User: The target is a bacterial MerR family transcriptional regulator: MIRKERLPVLEGLVLEEDYSLTLRQICRICTVHTEHILELVEEGILEPTGTTVEQYRFRVDSLRRVQVSCRLQQDLGINLAGVALAVDLLEEIEQLRSRLGFEESD

The starting binder is an antibody Fv, numbered sequentially along each chain: VH: QVQLKQSGAELMKPGASVKISCKATGYTDTFYLIEWVKQRPGHGLEWIGEIQLGTGKTNYNEKFKGKATLTADTSSNTAYMQLSSLTSEDSAVYYCARLSIILEDEDIFLALAFWGQGTSVTVSS VL: DIQLTQSPASLSASVGETVTITCRASGNLNNELAWYQQKQGKSPQLLVYNANLLLDGVPSRFSGSGSGTQYSLKINSLQPEDFGNYYCQHDYGTLYTFGGGTKLELK

Modelled complex:
């Protein structure tokens, strides 16, 4: 698949698994501390490749998982196990909607 | 095409507060990270702080804590900056800019590729 | 905090000349440095990111170089539209920092 060069934004681009973010990049984009990302990894909410923190690489769809996790923690105050379940369920709902052709603007 | 449109110029009295806006158009993505930058006449660019529109999370330059307050309205993709207790030192052009994700082959780079047109704030002496 | 010292503060040149602007950092930036152009009355515009990568649409007469603590922006064969202010910038270490700027004027 030929990848298109995109200058301004991630929007509308489904990034393939061969694009990845470092820990520093995901923290920078999501405006969170490294400790927060590491908690999400420990809970299984994020599943980076790599064996050390410096080698961690995150799929681009991890950005959405971090954003949703932050909002769930801020708005509902639920523990990380609850966040993990909620994120998985929300993504399953989105996948089911996509297969049924139900897509709405955010 | 992403565009950042800022609110119009403001003429203010000392001690007042002003709130300026930065509306992002062209996309519905909530990954917008908006940076705010100050430029006084005869001075360079000075970073104020940033806000993640999707979560409302902020980081500030320590110099501007207590002066600037950043907020966001995710439903309208609009970031706001409030400047409080205005003095003549606050007279400047204020820019918003968006952190952009730039794709180069298989690498990701981050840079401020999109800037608003600027909002002039003038505080009368 | 990593400070940026930009030189020269101002520079006069003729159309067709080649100029170089430098940016010195007080600490290693690992090439996480950008260059911006600001024409009078306009907002800044990104030219170079990651020290040496040229943004699409920026003329190839612009080039960035350097590493560690020393970085440069070179403009080959100046054109009339190149006059204005130039800034280096980094966001390494969680803070955005701009250089003091270089004013490039027509001789």
């Amino acid at each position: 698949m030929i990848r298109k060069e995109r200058l301004p934004v991630l929007e509308g681009l489904v990034l393939e698994e061969d694009y990845s973010l470092t820990l520093r990049q995901i923290c920078r984009i999501c405006t969170v501390h490294t400790e927060h990302i590491l908690e999400l990894v420990e809970e299984g909410i994020l599943e980076p490749t790599g064996t050390t923190v410096e080698q961690y690489r995150f799929r681009v769809d991890s950005l959405r998982r971090v954003q949703v996790s932050c909002r769930l923690q801020q708005d509902l105050g639920i523990n990380l196990a609850g966040v993990a379940l909620a994120v998985d369920l929300l993504e399953e709902i989105e996948q089911l909607r996509s297969r049924l052709g139900f897509e709405e603007s955010d | 095409q992403v565009q950042l449109k800022q609110s119009g110029a403001e003429l203010m009295k000392p001690g007042a507060s002003v709130k300026i806006s930065c509306k992002a158009t062209g996309y519905t993505d909530t990954f917008y990270l908006i940076e705010w930058v100050k430029q006084r006449p005869g001075h360079g660019l000075e970073w104020i702080g940033e806000i993640q529109l999707g979560t409302g999370k902020t980081n500030y330059n320590e110099k501007f804590k207590g002066k600037a307050t950043l907020t966001a309205d995710t439903s309208s993709n609009t970031a706001y900056m409030q400047l409080s207790s205005l003095t003549s030192e606050d007279s400047a052009v204020y820019y918003c800019a968006r952190l952009s994700i730039i794709l180069e082959d298989e690498d990701i780079f981050l840079a401020l590729a999109f800037w608003g047109q600027g909002t002039s704030v003038t505080v009368s002496s | 905090d990593i400070q940026l010292t930009q030189s020269p503060a101002s520079l006069s040149a003729s159309v067709g000349e080649t100029v170089t602007i430098t940016c010195r950092a007080s600490g290693n930036l690992n090439n996480e440095l950008a260059w911006y152009q600001q024409k009078q009355g306009k907002s800044p515009q990104l030219l170079v990111y990651n020290a040496n990568l040229l943004l699409d649409g920026v003329p190839s007469r612009f080039s960035g170089s350097g590493s560690g603590t020393q970085y440069s922006l070179k403009i080959n064969s100046l054109q009339p539209e190149d006059f204005g202010n130039y800034y280096c910038q980094h966001d390494y270490g969680t803070l955005y920092t701009f250089g003091g700027g270089t004013k490039l004027e027509l001789k």

All structures and binding effects here are computed, not measured.

In the model, does VH D105Y tighten or loosen the complex?

Model: Neither; the modelled complex is about as tight as before. VH Asp105 in CDR-H3 hydrogen-bonds to target Tyr19 through its backbone, and tyrosine keeps that bond, so the side chain seems to matter little. The starting design remains the template, the best so far and the basis for the next mutant.

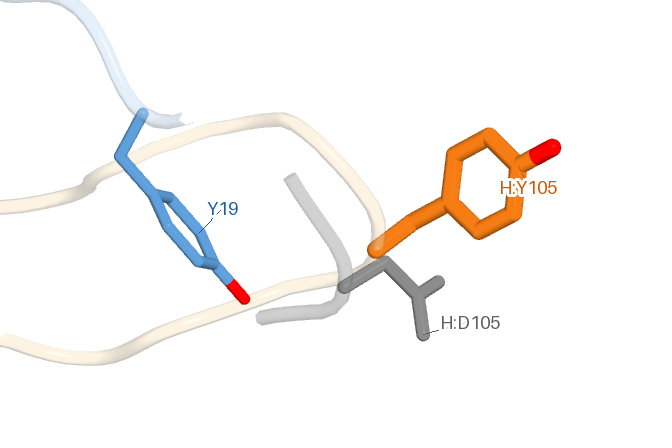
VH D105Y beside target Tyr19, with the old side chain gray, the new one orange and target residues blue. Here and below, any dashes link polar atoms that lie close in one sampled model; the discussion ignores those that don't recur across predictions.

User: I'm thinking about VH E106G + VL L95V. Worth it?

Model: Probably, yes. A gain in binding is predicted. VH Glu106 in CDR-H3 holds its negative charge close to target Asp18, whereas glycine has no charge and only grazes target Tyr19. VL position 95 in CDR-L3 makes no lasting contact as leucine or valine. Elsewhere, VH Arg98 and Ser100 reach target Glu5 and VH Leu99 meets target Arg28, while hydrogen bonds from VH Asp105 and VL Tyr96 disappear. Relief of charge repulsion is a plausible cause, though neither swap is tested alone. Both enter the template.

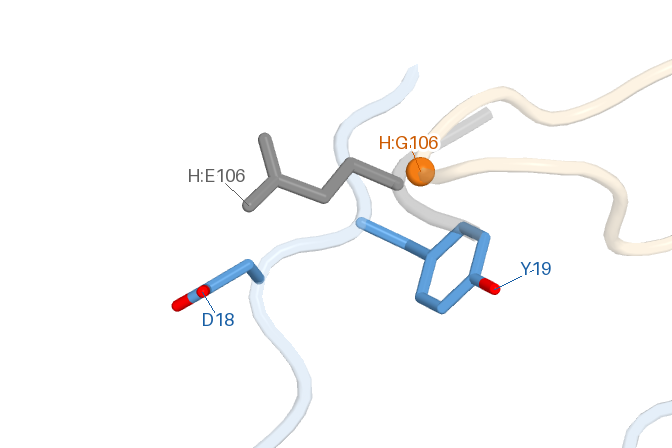
VH E106G with target Asp18 and Tyr19.

User: Say what VH D105K + VL Y96W does to the interaction.

Model: It loosens the predicted interaction. VH position 105 skims target Tyr19 either way, and tryptophan at VL 96 in CDR-L3 lies against target Arg28 as tyrosine does. However, VH Leu99 moves from target Arg28 to Ile29, and VH Arg98 and Ser100 lose target Glu5. The larger ring may disturb the fit around the arginine, but the lysine could also be responsible. Neither swap is kept.

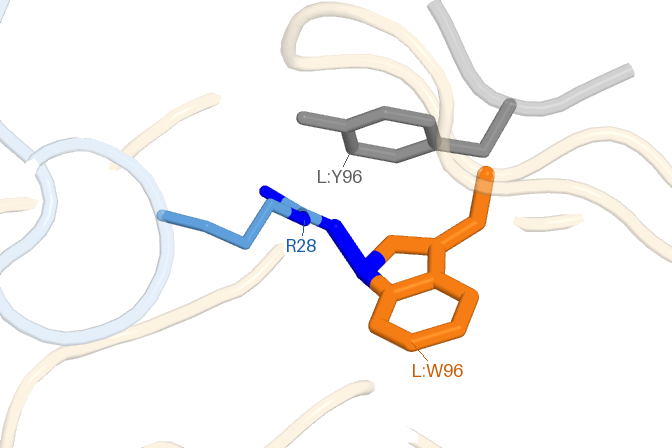
VL Y96W with target Arg28.

User: Does VH D29L weaken or strengthen binding?

Model: It greatly weakens predicted binding. VH Asp29 in CDR-H1 only brushes target Leu7 and Pro8. Leucine finds a hydrophobic partner in target Leu10, but target Arg28 loses its salt bridges to VH Glu35 and Glu50 and its contact with VH Leu33. The local gain apparently comes at the expense of a more valuable network. The template stands.

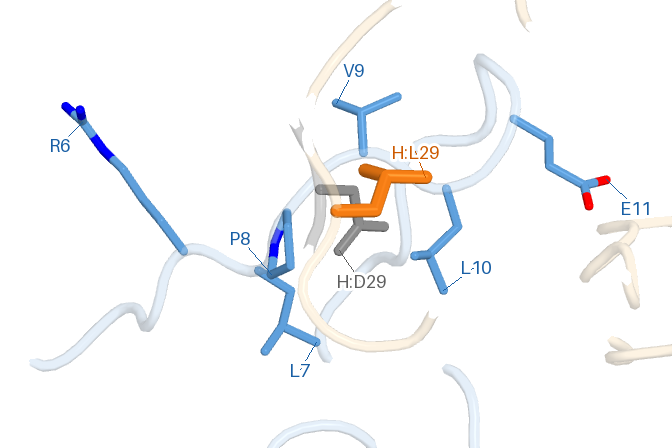
VH D29L with the target stretch from Arg6 to Glu11.

User: Can you tell me whether VH F31Q + VH E50T weakens or strengthens the grip?

Model: It weakens the modelled grip. VH Phe31 in CDR-H1 rests against target Leu10, Leu63 and Gln67, while polar glutamine finds no stable partner. In CDR-H2, threonine replaces the salt bridge from VH Glu50 to target Arg28 with a hydrogen bond. VH Thr55 and Lys57 also lose packing. Either the missing ring or the missing charge could explain the decline, and both swaps are dropped.

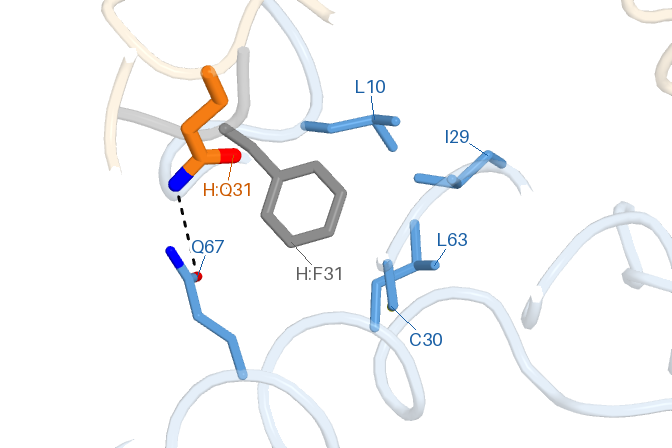
VH F31Q with target Leu10, Ile29, Cys30, Leu63 and Gln67.

User: In the model, does VH D29E tighten or loosen the complex?

Model: Neither; computed binding is much the same, so the template stays. Faint contacts with target Leu7 and Pro8 give way to equally faint ones with Leu10 and Glu11. Unlike leucine, glutamate leaves the salt bridges to target Arg28 intact, suggesting that an acidic or polar residue here helps the loop sit properly.

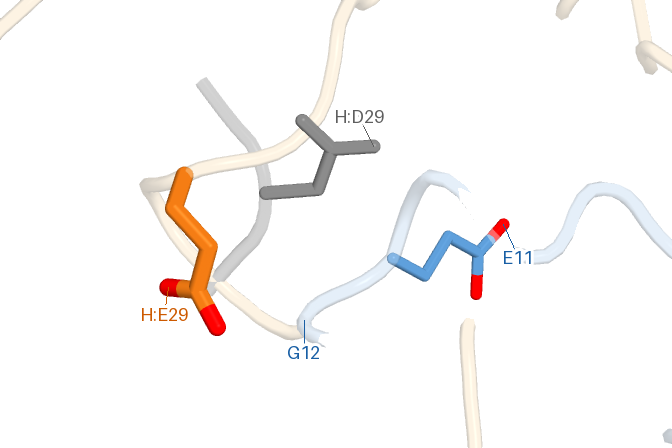
VH D29E with target Glu11 and Gly12, the old binder laid onto the new pose.

User: Is VH G54E worth making?

Model: Not for binding; no change is expected. VH Gly54 in CDR-H2 hydrogen-bonds through its backbone to target Arg71. Glutamate forms a salt bridge with that arginine and leans on target Gln67, but VH Arg98, Ser100 and Phe114 all lose target Glu5. Gains and losses may cancel, and the swap is not kept.

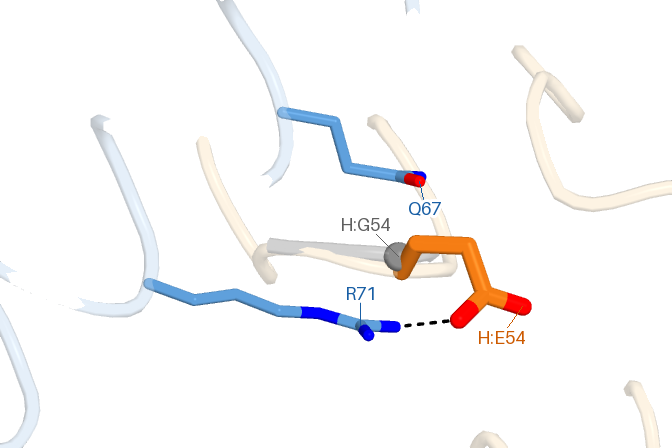
VH G54E with target Gln67 and Arg71.

User: Say what VH I101R + VH L103N does to the interaction.

Model: It loosens the predicted interaction severely. In the template's CDR-H3, VH Ile101 sits against target Leu7 and Ile29 and pairs backbones with target Arg6, while VH Leu103 lies on target Tyr19. The mutant cannot be placed reliably, so its contacts are unknown. Charged and polar side chains probably suit these hydrophobic partners poorly, though the two effects cannot be separated. The template stands.

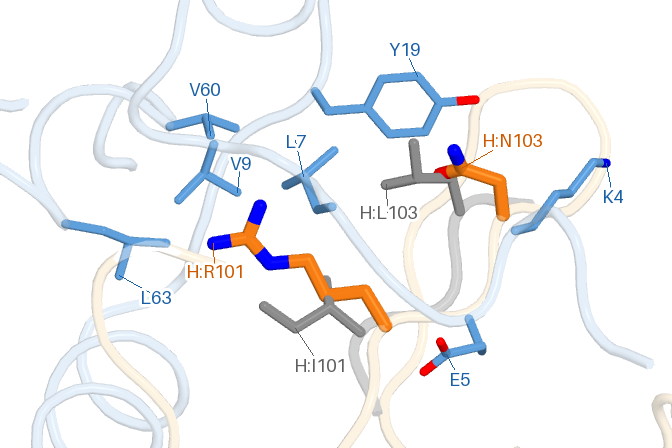
VH I101R + VH L103N laid onto the template's pose, with target Lys4, Glu5, Leu7, Val9, Tyr19, Val60 and Leu63.

User: Does VH L99E weaken or strengthen binding?

Model: It sharply weakens predicted binding and is discarded. VH Leu99 in CDR-H3 presses against target Arg28. Glutamate might seem a natural partner for arginine, yet no dependable bound arrangement emerges. VH Glu35, VH Glu50 and VL Asp91 already surround that residue, so another acid may crowd like charges together while removing nonpolar packing.

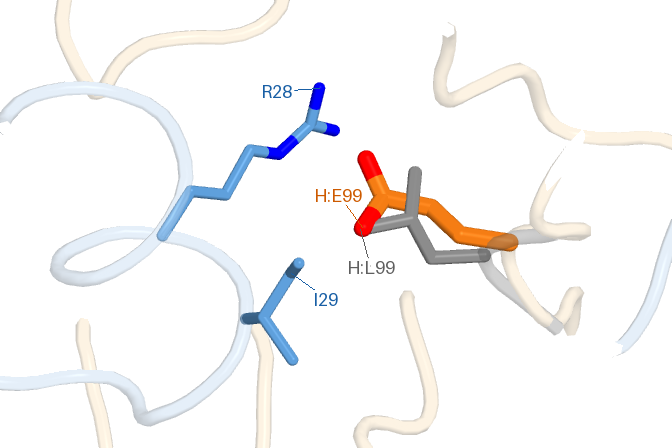
VH L99E laid onto the template's pose, with target Arg28 and Ile29.

User: Can you tell me whether VH Y27V weakens or strengthens the grip?

Model: Neither; the predicted grip is essentially unchanged. In the template, VH Tyr27 in CDR-H1 has no persistent target contact. Valine touches target Glu11, and the VH Gly106 backbone gains a hydrogen bond to target Tyr19, but CDR-H3 contacts with target Glu5 fall away. It looks like an even trade, and tyrosine stays.

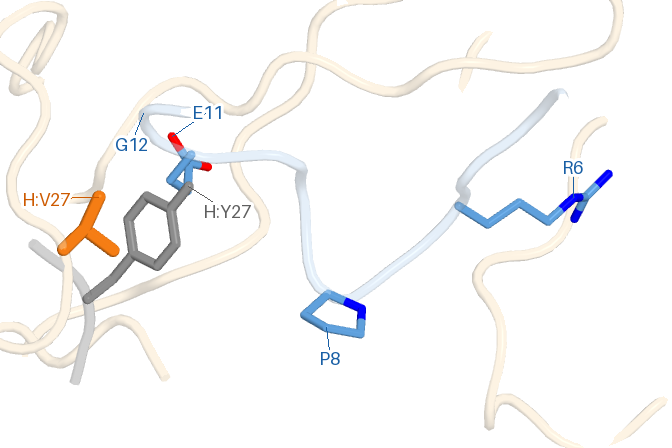
VH Y27V with target Arg6, Pro8, Glu11 and Gly12.

User: In the model, does VH T58V tighten or loosen the complex?

Model: Neither; the modelled complex holds about equally well. VH Thr58 in CDR-H2 only grazes target Thr31, as does the similarly shaped valine, so the hydroxyl appears to add little. The template keeps threonine.

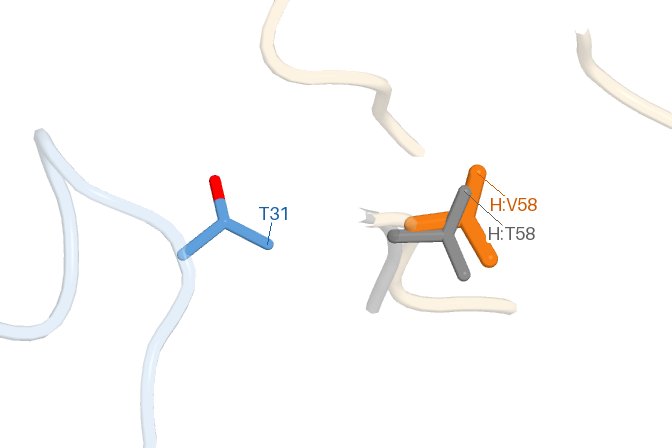
VH T58V with target Thr31.

User: I'm thinking about VH D105G. Worth it?

Model: Not for binding; no change is expected, and the template stays. Both residues just skim target Tyr19. The binder shifts, with VH Leu110 reaching target Arg28 and VH Ser100 leaving target Glu5. As with the earlier tyrosine swap, this aspartate's side chain seems dispensable.

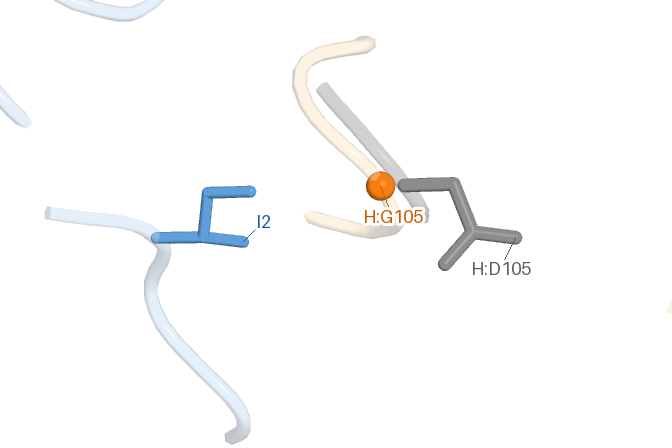
VH D105G with target Ile2.

User: Say what VH G106R + VH F114H does to the interaction.

Model: Nothing notable; the predicted interaction holds. Arginine at VH 106 brushes target Asp18 and Tyr19 without forming a salt bridge. VH Phe114, also in CDR-H3, lies against target Ile2 and Glu5; histidine keeps only the latter, adding a hydrogen bond to it. Avoiding a negative charge at VH 106 may matter more than supplying a positive one, though the paired swap blurs that reading. Neither is carried forward.

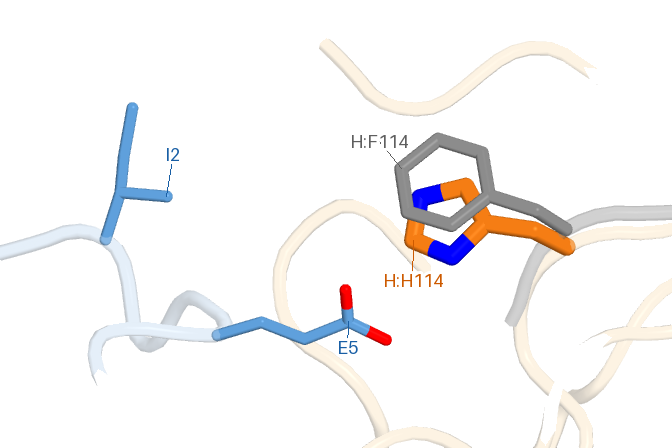
VH F114H with target Ile2 and Glu5.

User: Does VH L110I weaken or strengthen binding?

Model: It weakens predicted binding by a wide margin. Both residues at this CDR-H3 position contact target Gln25 and Ile29, so the contacts do not explain the loss. Isoleucine branches closer to the backbone and might strain the loop against the target helix, but that is conjecture. Leucine stays.

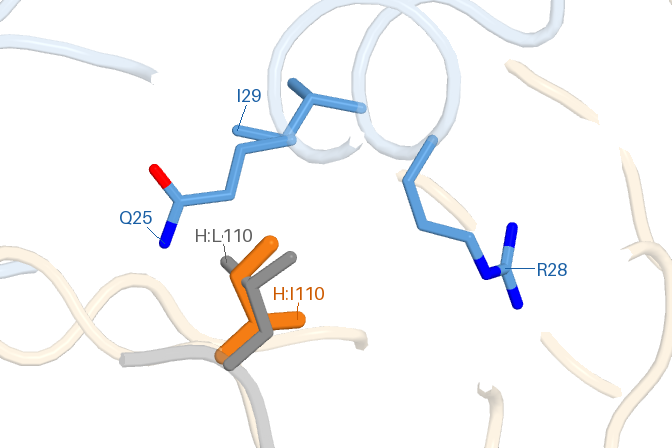
VH L110I with target Gln25, Arg28 and Ile29.

User: Can you tell me whether VH I101F weakens or strengthens the grip?

Model: It weakens the computed grip. Phenylalanine keeps target Ile29 and reaches Leu10 and Leu63, but gives up target Leu7 and the backbone pairing with target Arg6. The binder moves, VH Phe31 loses target Leu10, and VH Arg98 and Ser100 lose target Glu5. Size and shape seem to matter here as well as hydrophobicity. The template keeps isoleucine.

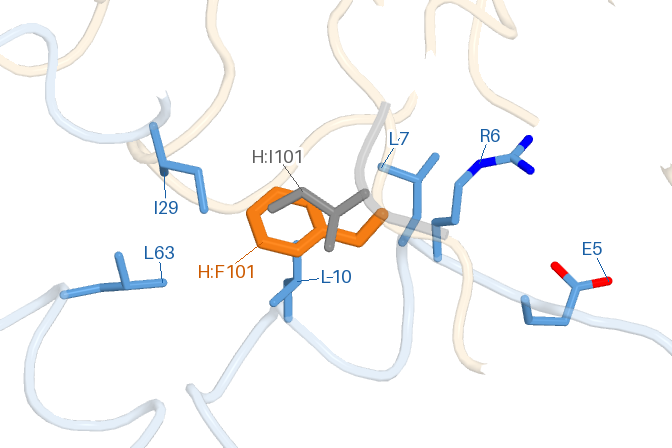
VH I101F with target Glu5, Arg6, Leu7, Leu10, Ile29 and Leu63.

User: In the model, does VH E104D tighten or loosen the complex?

Model: Neither; modelled binding is steady. VH Glu104 in CDR-H3 lightly touches target Lys4 and Tyr19, while the shorter aspartate forms a salt bridge with target Arg6. Meanwhile, VH Arg98, Ser100 and Phe114 release target Glu5, perhaps offsetting the gain. The template is unchanged.

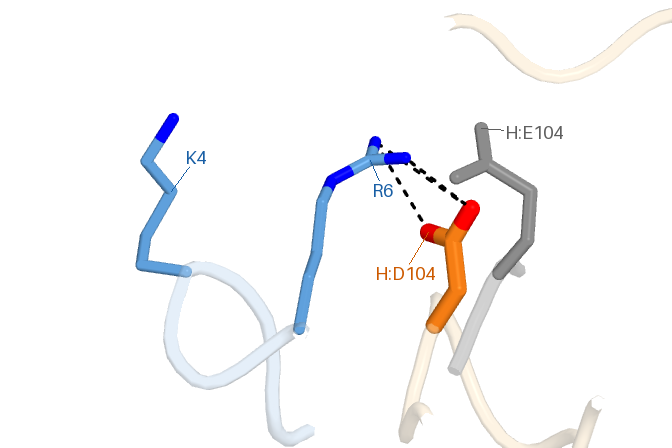
VH E104D with target Lys4 and Arg6.

User: Is VH L33V worth making?

Model: Probably, yes. Binding is predicted to improve. VH Leu33 in CDR-H1 rests on target Arg28, whereas the smaller valine meets target Ile29. The binder repositions and VH Leu110 comes against target Arg28, although VH Glu50 loses its salt bridge there, VH Phe31 leaves target Leu10 and VH Ser100 leaves target Glu5. Less bulk may let the target helix seat better. This mutant becomes the template.

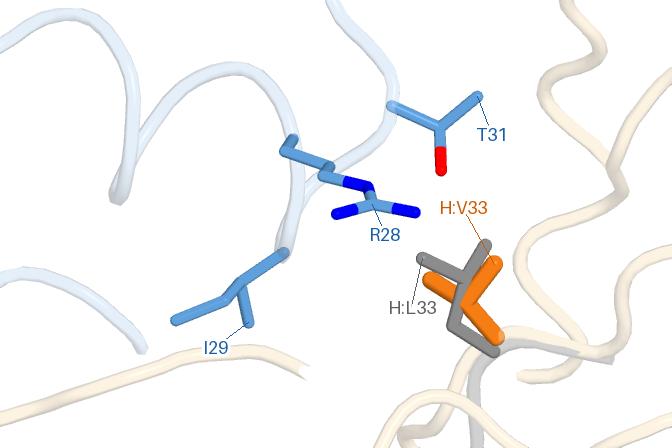
VH L33V with target Arg28, Ile29 and Thr31.

User: Which design is best overall?

Model: The one carrying VH L33V + VH E106G + VL L95V, which is predicted to bind far better than the start and has a confidently modelled interface: VH: QVQLKQSGAELMKPGASVKISCKATGYTDTFYVIEWVKQRPGHGLEWIGEIQLGTGKTNYNEKFKGKATLTADTSSNTAYMQLSSLTSEDSAVYYCARLSIILEDGDIFLALAFWGQGTSVTVSS VL: DIQLTQSPASLSASVGETVTITCRASGNLNNELAWYQQKQGKSPQLLVYNANLLLDGVPSRFSGSGSGTQYSLKINSLQPEDFGNYYCQHDYGTVYTFGGGTKLELK

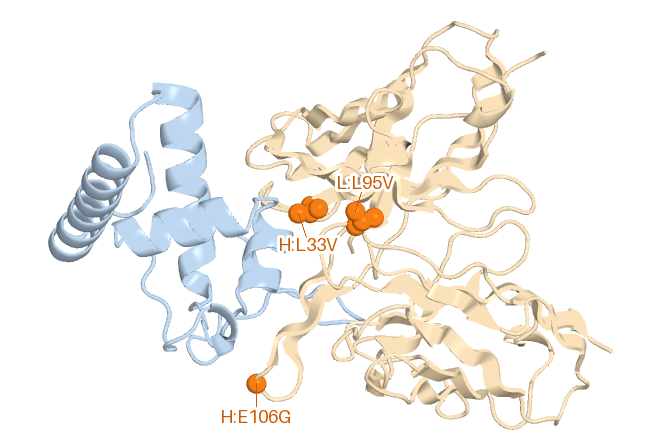
The whole final complex, target pale blue and binder pale orange, with side chains that differ from the start as orange spheres.

User: What does this target want from a binder?

Model: The predictions favor acidic partners for the arginines on the target's central contact helix: VH Glu35 and VL Asp91 for Arg28, and VL Glu32 for Arg24, with the rings of VL Tyr96 and Tyr92 alongside.

Around these they favor closely fitted hydrophobic side chains. That means a small valine at VH 33 and isoleucine at VH 101 against target Ile29, leucines at VH 99 and 110 against target Arg28, VH Leu103 and Ile108 on target Tyr19, and aromatic VH Phe31 by target Leu63. VH Gln52 and Thr55 add hydrogen bonds, and VH Lys57 adds packing, though none of those three is varied here.

They argue against charged or polar residues in the hydrophobic CDR-H3 positions, phenylalanine at VH 101, isoleucine at VH 110, leucine in place of the acid at VH 29, and probably a negative charge beside target Asp18. New salt bridges at the rim bring no expected gain, so the fit around target Arg28 and Ile29 appears to deserve attention first.